# Reshaping a minibinder against a staphylococcal relaxase domain

The starting design is a 66-residue minibinder that lays its strands against a relaxase/mobilization nuclease domain-containing protein from Staphylococcus epidermidis.

Target sequence: MPTLQVSRTYNIQKSIDYVTSEKAHYNHEQTEGKRVQWASGVNVPITNKTAFMSKMHIREVQKEYGKDKGYVQGYSIIQGFGADEIDPKGGVDSRNKAHDLGLQFAQQVYGENNQAIVVTQCDGKSGLWHNHIISNAVGLDGKSQ

Starting binder: RRPPEVARVPVPLADGSELAFVAVRFDPREPWFVVGFPFADASARTIDPAELRRARREARRRFRRL

The binder's second strand sets V22 and V24 against target L4 and V6. In the following loop, binder F26 covers target V6, S7, R8 and Y75, and binder E30 forms a salt bridge with target R8. The third strand brings V35, F37 and F39 to a target helix bearing Q104, F105 and Q108. All structures and binding effects described here are computed, not measured at the bench.

## The third strand and outlying positions

Should the binder carry R8→T + A44→V, its affinity is predicted to rise. Binder position 8, on the first strand, makes no lasting contact with either side chain, and loop position 44 only grazes target Q104 before and after. The contacts do not explain the gain. Both changes are carried forward.

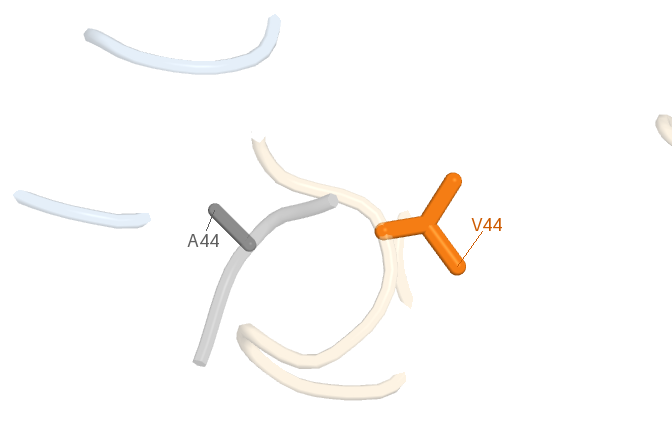
A44→V is shown with the old binder overlaid on the new pose, the old side chain gray and the new orange, with no target residue (blue in close-ups) near enough to draw. Here and below, any dashes link polar atoms that lie close in one sampled model; the text counts only contacts that most of the models share.

Under P38→F, the interface is expected to become weaker than in the best design so far. The third-strand proline rests on target L4, whereas the mutant cannot be placed reliably. Phenylalanine adds bulk and frees the backbone, either of which might unsettle this version of the binder. Proline stays.

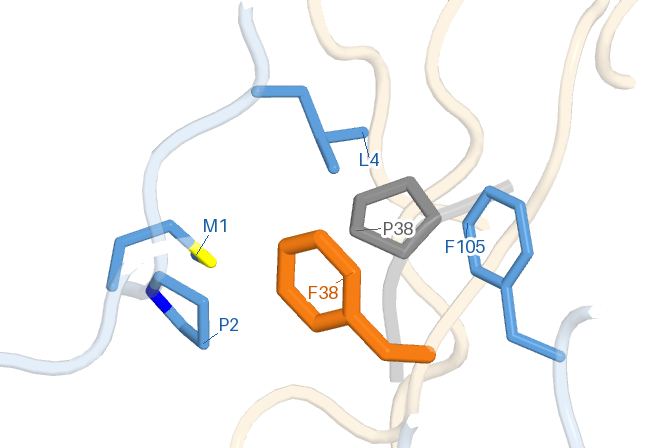
Binder P38→F is shown with target M1, P2, L4 and F105.

Carrying G36→W + P38→L + A42→Q + L52→N, the modeled complex appears less stable, and the changes are dropped. Beforehand, binder G36 and A42 skim the target helix, P38 meets target L4, and L52, on the binder's helix, leans on target Q108. The new arrangement is uncertain. Crowding where small residues stood is plausible, but no single change can be blamed.

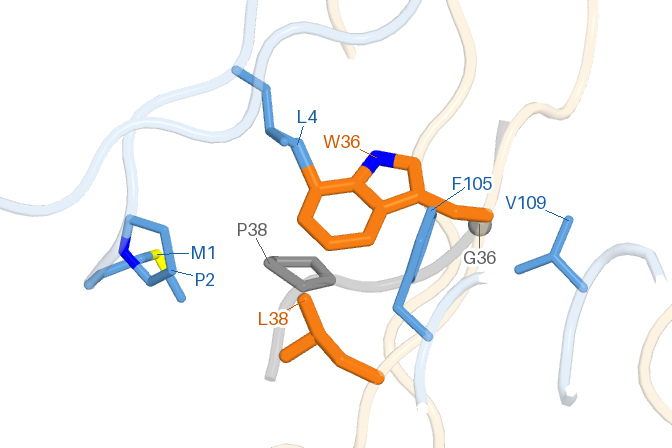
Binder G36→W + P38→L is shown with target M1, P2, L4, F105 and V109.

Modeling suggests that, upon V35→L, the binder loses much of its affinity. This third-strand valine nestles against target V6 and I77, and no dependable placement emerges for leucine. Both are hydrophobic, so the longer side chain may simply fit poorly as the binder now sits. The mutant is set aside.

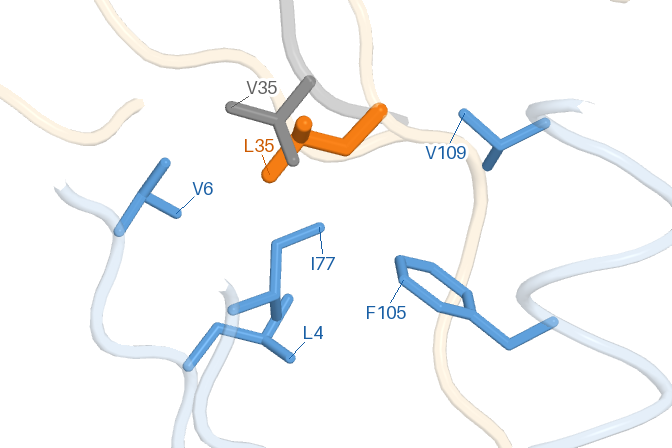
Binder V35→L is shown with target L4, V6, I77, F105 and V109.

Should the binder carry P3→R + P38→F, its predicted affinity falls sharply. Binder P3, in the N-terminal loop, has no regular partner to lose, while P38 lies on target L4. As with P38→F alone, the bound geometry is unclear, so little can be learned about the arginine. Neither change is kept.

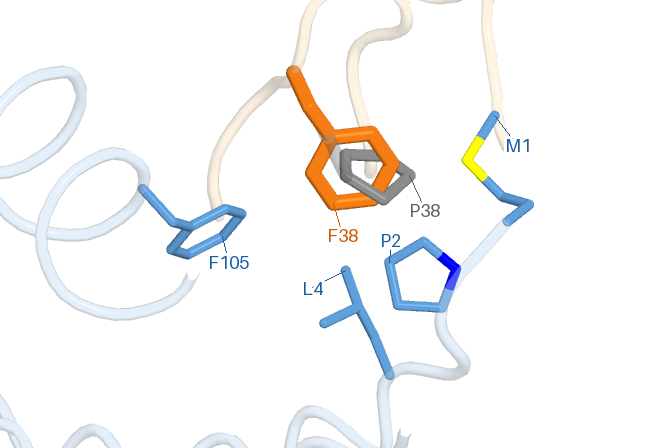
The binder's P38→F change appears beside target M1, P2, L4 and F105.

## The third strand and the surrounding loops

Under S43→T, the computed interface becomes neither stronger nor weaker. The loop serine has no steady contact, and threonine, with its extra methyl group, just brushes target L101. Binder V44 gains packing on that leucine while binder F39 leaves target F105, possibly an even trade. Serine stays.

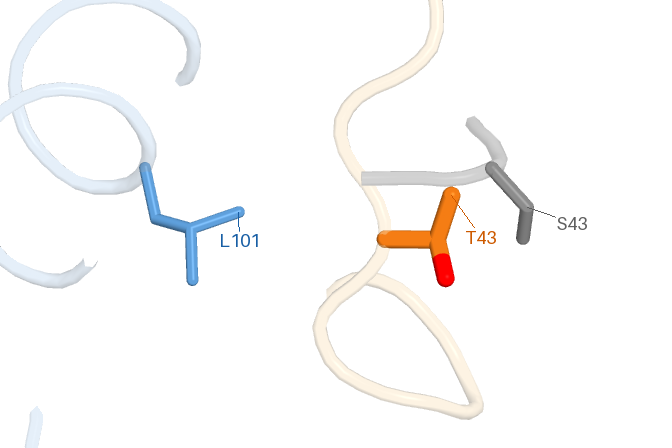
Binder S43→T is shown near target L101, with the old binder overlaid on the new pose.

Carrying E30→Q + F39→V + T46→S + I47→T, the modeled complex appears far less stable and is set aside. The changes remove the charge that pairs with target R8 and the ring that lies on target Q104 and F105, and they trim two loop residues at the fringe of target Q108. Lost charge and nonpolar surface could both matter, though there is no trustworthy mutant structure to consult.

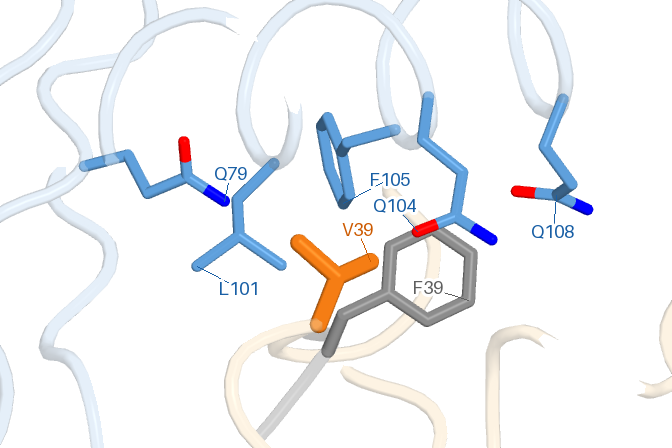
Binder F39→V is shown with target Q79, L101, Q104, F105 and Q108.

Modeling suggests that, upon P4→A + V35→L + P38→F + S43→T, the binder gains a great deal of affinity. All four changes are carried forward. Binder P4 only grazed target V6, but A4 packs against it and forms a backbone-to-backbone hydrogen bond with it. Binder position 35 moves from target V6 and I77 to F105 and V109. Binder F38 extends beyond target L4 to M1, P2 and F105, and binder T43 brushes target L101.

Elsewhere, binder T8 and A40 reach target M1, and binder F37 gains a backbone hydrogen bond to target Q108. Binder F26, E30 and F33 lose their respective contacts with target V6, R8 and Y75.

Individually, V35→L and P38→F are unfavorable and S43→T is neutral. Alanine has the backbone NH that proline lacks, so it may let the binder pair with the target strand and settle where the larger side chains fit. That remains an inference, since P4→A is not tried alone.

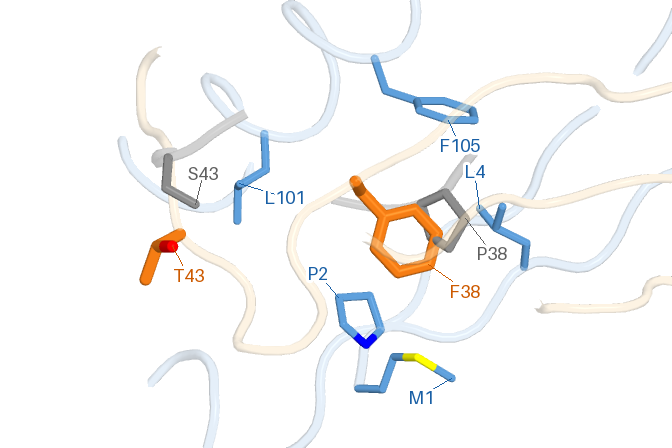
Binder P38→F + S43→T is shown with target M1, P2, L4, L101 and F105.

Should the binder carry A42→H, its affinity is expected to fall steeply. The loop alanine tucks against target P2 and E85, with a backbone hydrogen bond to target K97. Histidine keeps that packing, reaches target L101 and hydrogen-bonds to E85, but the K97 bond disappears and binder A40 leaves target M1. The ring probably displaces a closely fitted loop, so alanine stays.

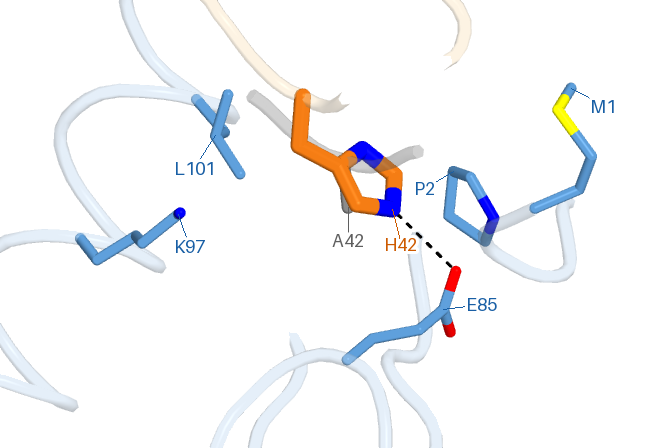
Binder A42→H is shown with target M1, P2, E85, K97 and L101.

Under P3→R, the interface is predicted to become stronger, and this mutant becomes the best design so far. Proline only skirts target V6 and S7, whereas arginine hydrogen-bonds to target Q5. Binder R2 also gains a backbone-to-backbone bond with target R8, suggesting longer pairing along the target strand. The same change was part of an unfavorable pair earlier, when binder position 4 was still proline.

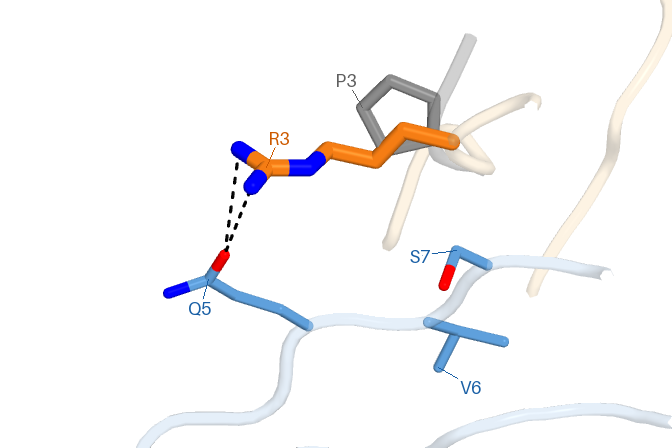
Binder P3→R is shown with target Q5, V6 and S7.

## Across the second and third strands

Carrying V24→L + F37→S, the modeled complex appears about as stable as the best design so far. Leucine meets target V6 just as valine does. Serine keeps the backbone bond to target Q108 and replaces the ring's packing there with a hydrogen bond, perhaps a fair exchange against a polar glutamine. At target Q104, binder R45 gains a backbone bond while binder V44 loses its packing. The changes are not adopted.

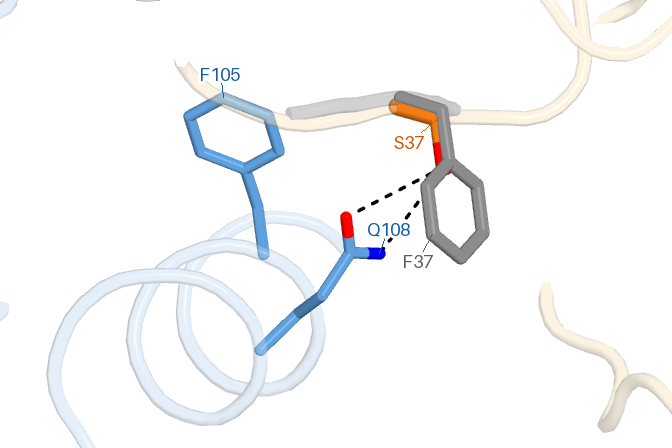
Binder F37→S is shown with target F105 and Q108.

Modeling suggests that, upon L35→V + A42→G, the binder suffers a large loss of affinity. Valine still reaches target V109 but no longer F105. Glycine gives up the packing on target P2 and E85 and the bond to K97, merely brushing K97 and L101, while binder A40 parts from target M1. Both changes seem to leave space unfilled, though their effects cannot be separated. Neither is kept.

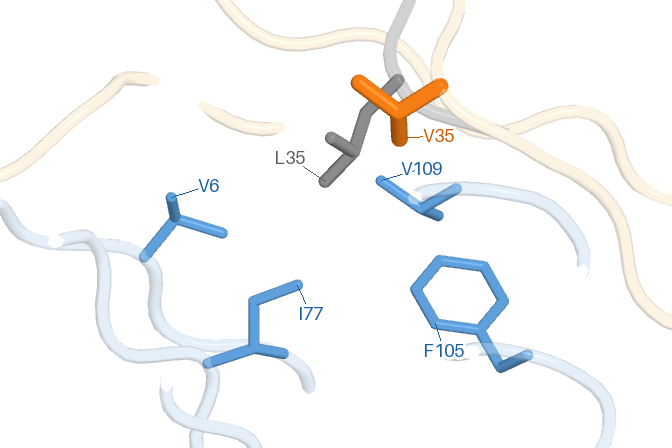
Binder L35→V is shown with target V6, I77, F105 and V109.

Should the binder carry V22→F, its predicted affinity holds roughly steady. The second-strand valine touches target L4 and F105, and phenylalanine retains only L4. Binder A20 picks up target M1 as binder F38 loses it, and binder L35 gains target I77. The ring appears to redistribute packing without improving it, so valine stays.

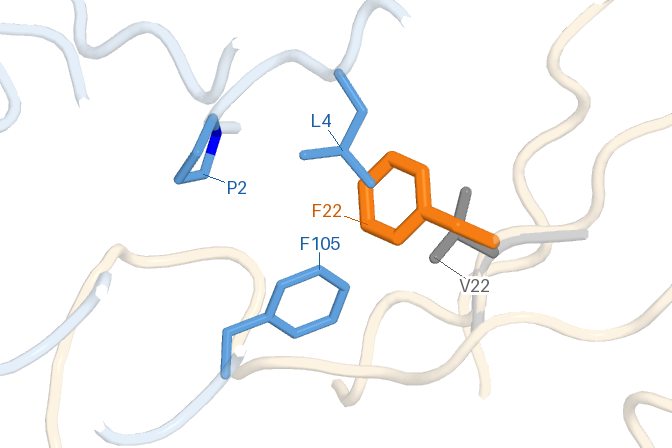
Binder V22→F is shown with target P2, L4 and F105.

Under F26→E + L35→I + F39→I + A42→D, the computed interface becomes far weaker, and the mutant is discarded. Binder F26 had covered target S7, R8 and Y75, L35 had met target F105 and V109, and F39 had only grazed target P2. No clear binding arrangement emerges. Losing the F26 ring or placing aspartate near the like-charged target E85 could each be costly.

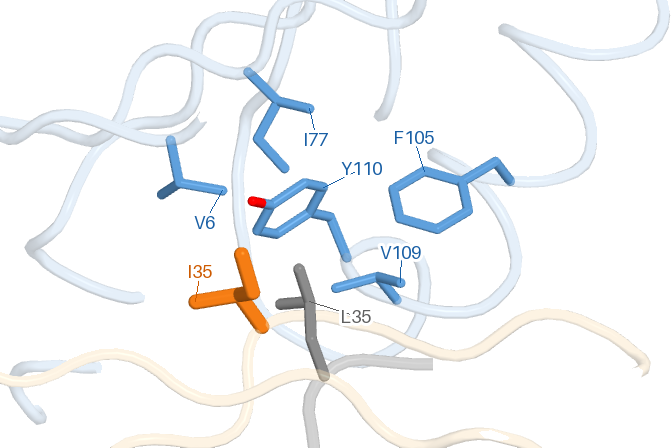
Binder L35→I is shown with target V6, I77, F105, V109 and Y110.

Carrying R3→G + V22→W + F37→E + V44→A, the modeled complex appears less stable, so none of these is kept. Glycine loses the hydrogen bond to target Q5. Tryptophan leaves target F105 and spreads over M1, T3 and L4, while binder T8 and F38 lose target M1. Glutamate keeps the backbone bond to target Q108 and trades packing for a hydrogen bond, and alanine scarcely reaches target L101 and Q104, where valine packed. Several of these losses may contribute.

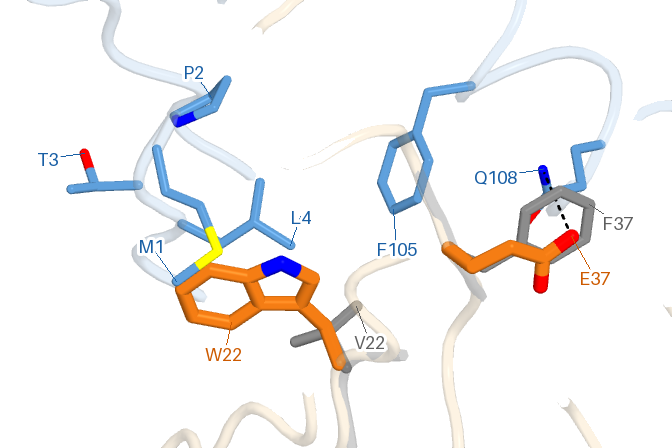
Binder V22→W + F37→E is shown with target M1, P2, T3, L4, F105 and Q108.

Modeling suggests that, upon F37→L + V44→A, the binder retains about the same affinity. Leucine preserves both the packing and the backbone bond at target Q108, while alanine again loosens contact with target L101 and Q104. This hints that V44→A is not the main cause of the preceding loss. The best design so far is unchanged.

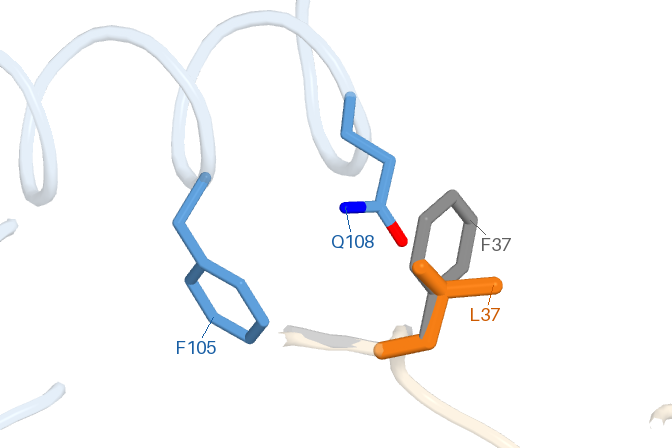
Binder F37→L is shown with target F105 and Q108.

## The whole interface

The best design overall carries P3→R + P4→A + R8→T + V35→L + P38→F + S43→T + A44→V. It is predicted to bind far better than the start, and its interface is modeled with confidence.

Final binder: RRRAEVATVPVPLADGSELAFVAVRFDPREPWFVLGFFFADATVRTIDPAELRRARREARRRFRRL

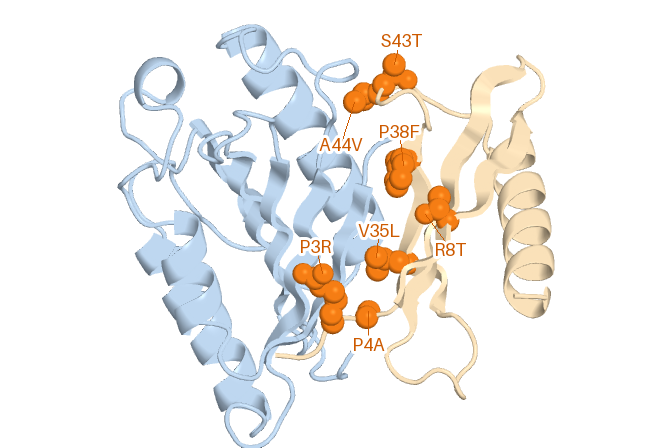
The final complex is shown with the target pale blue, the binder pale orange and the side chains that differ from the start as orange spheres.

The predictions favor a binder whose N-terminal backbone pairs with target V6 and R8, with alanine at binder position 4 and arginine at 3 reaching target Q5. With that pairing present, they favor hydrophobic leucine at binder 35 against target F105 and V109, and aromatic phenylalanine at 38 across target M1, P2, L4 and F105. Binder V22, V24 and F26 supply further packing along the target strand, and alanine suits position 42 beside target P2, E85 and K97.

Binder position 37 appears tolerant, keeping its backbone bond to target Q108 with every side chain tried, and extra bulk at 22 or 24 brings no evident benefit. The predictions argue against histidine at 42 and, less directly, against glycine, glutamine or aspartate there or an acid at 26. They also disfavor enlarging 35 or 38 alone while the N-terminal prolines remain, since those larger residues are favored only in combination with other changes.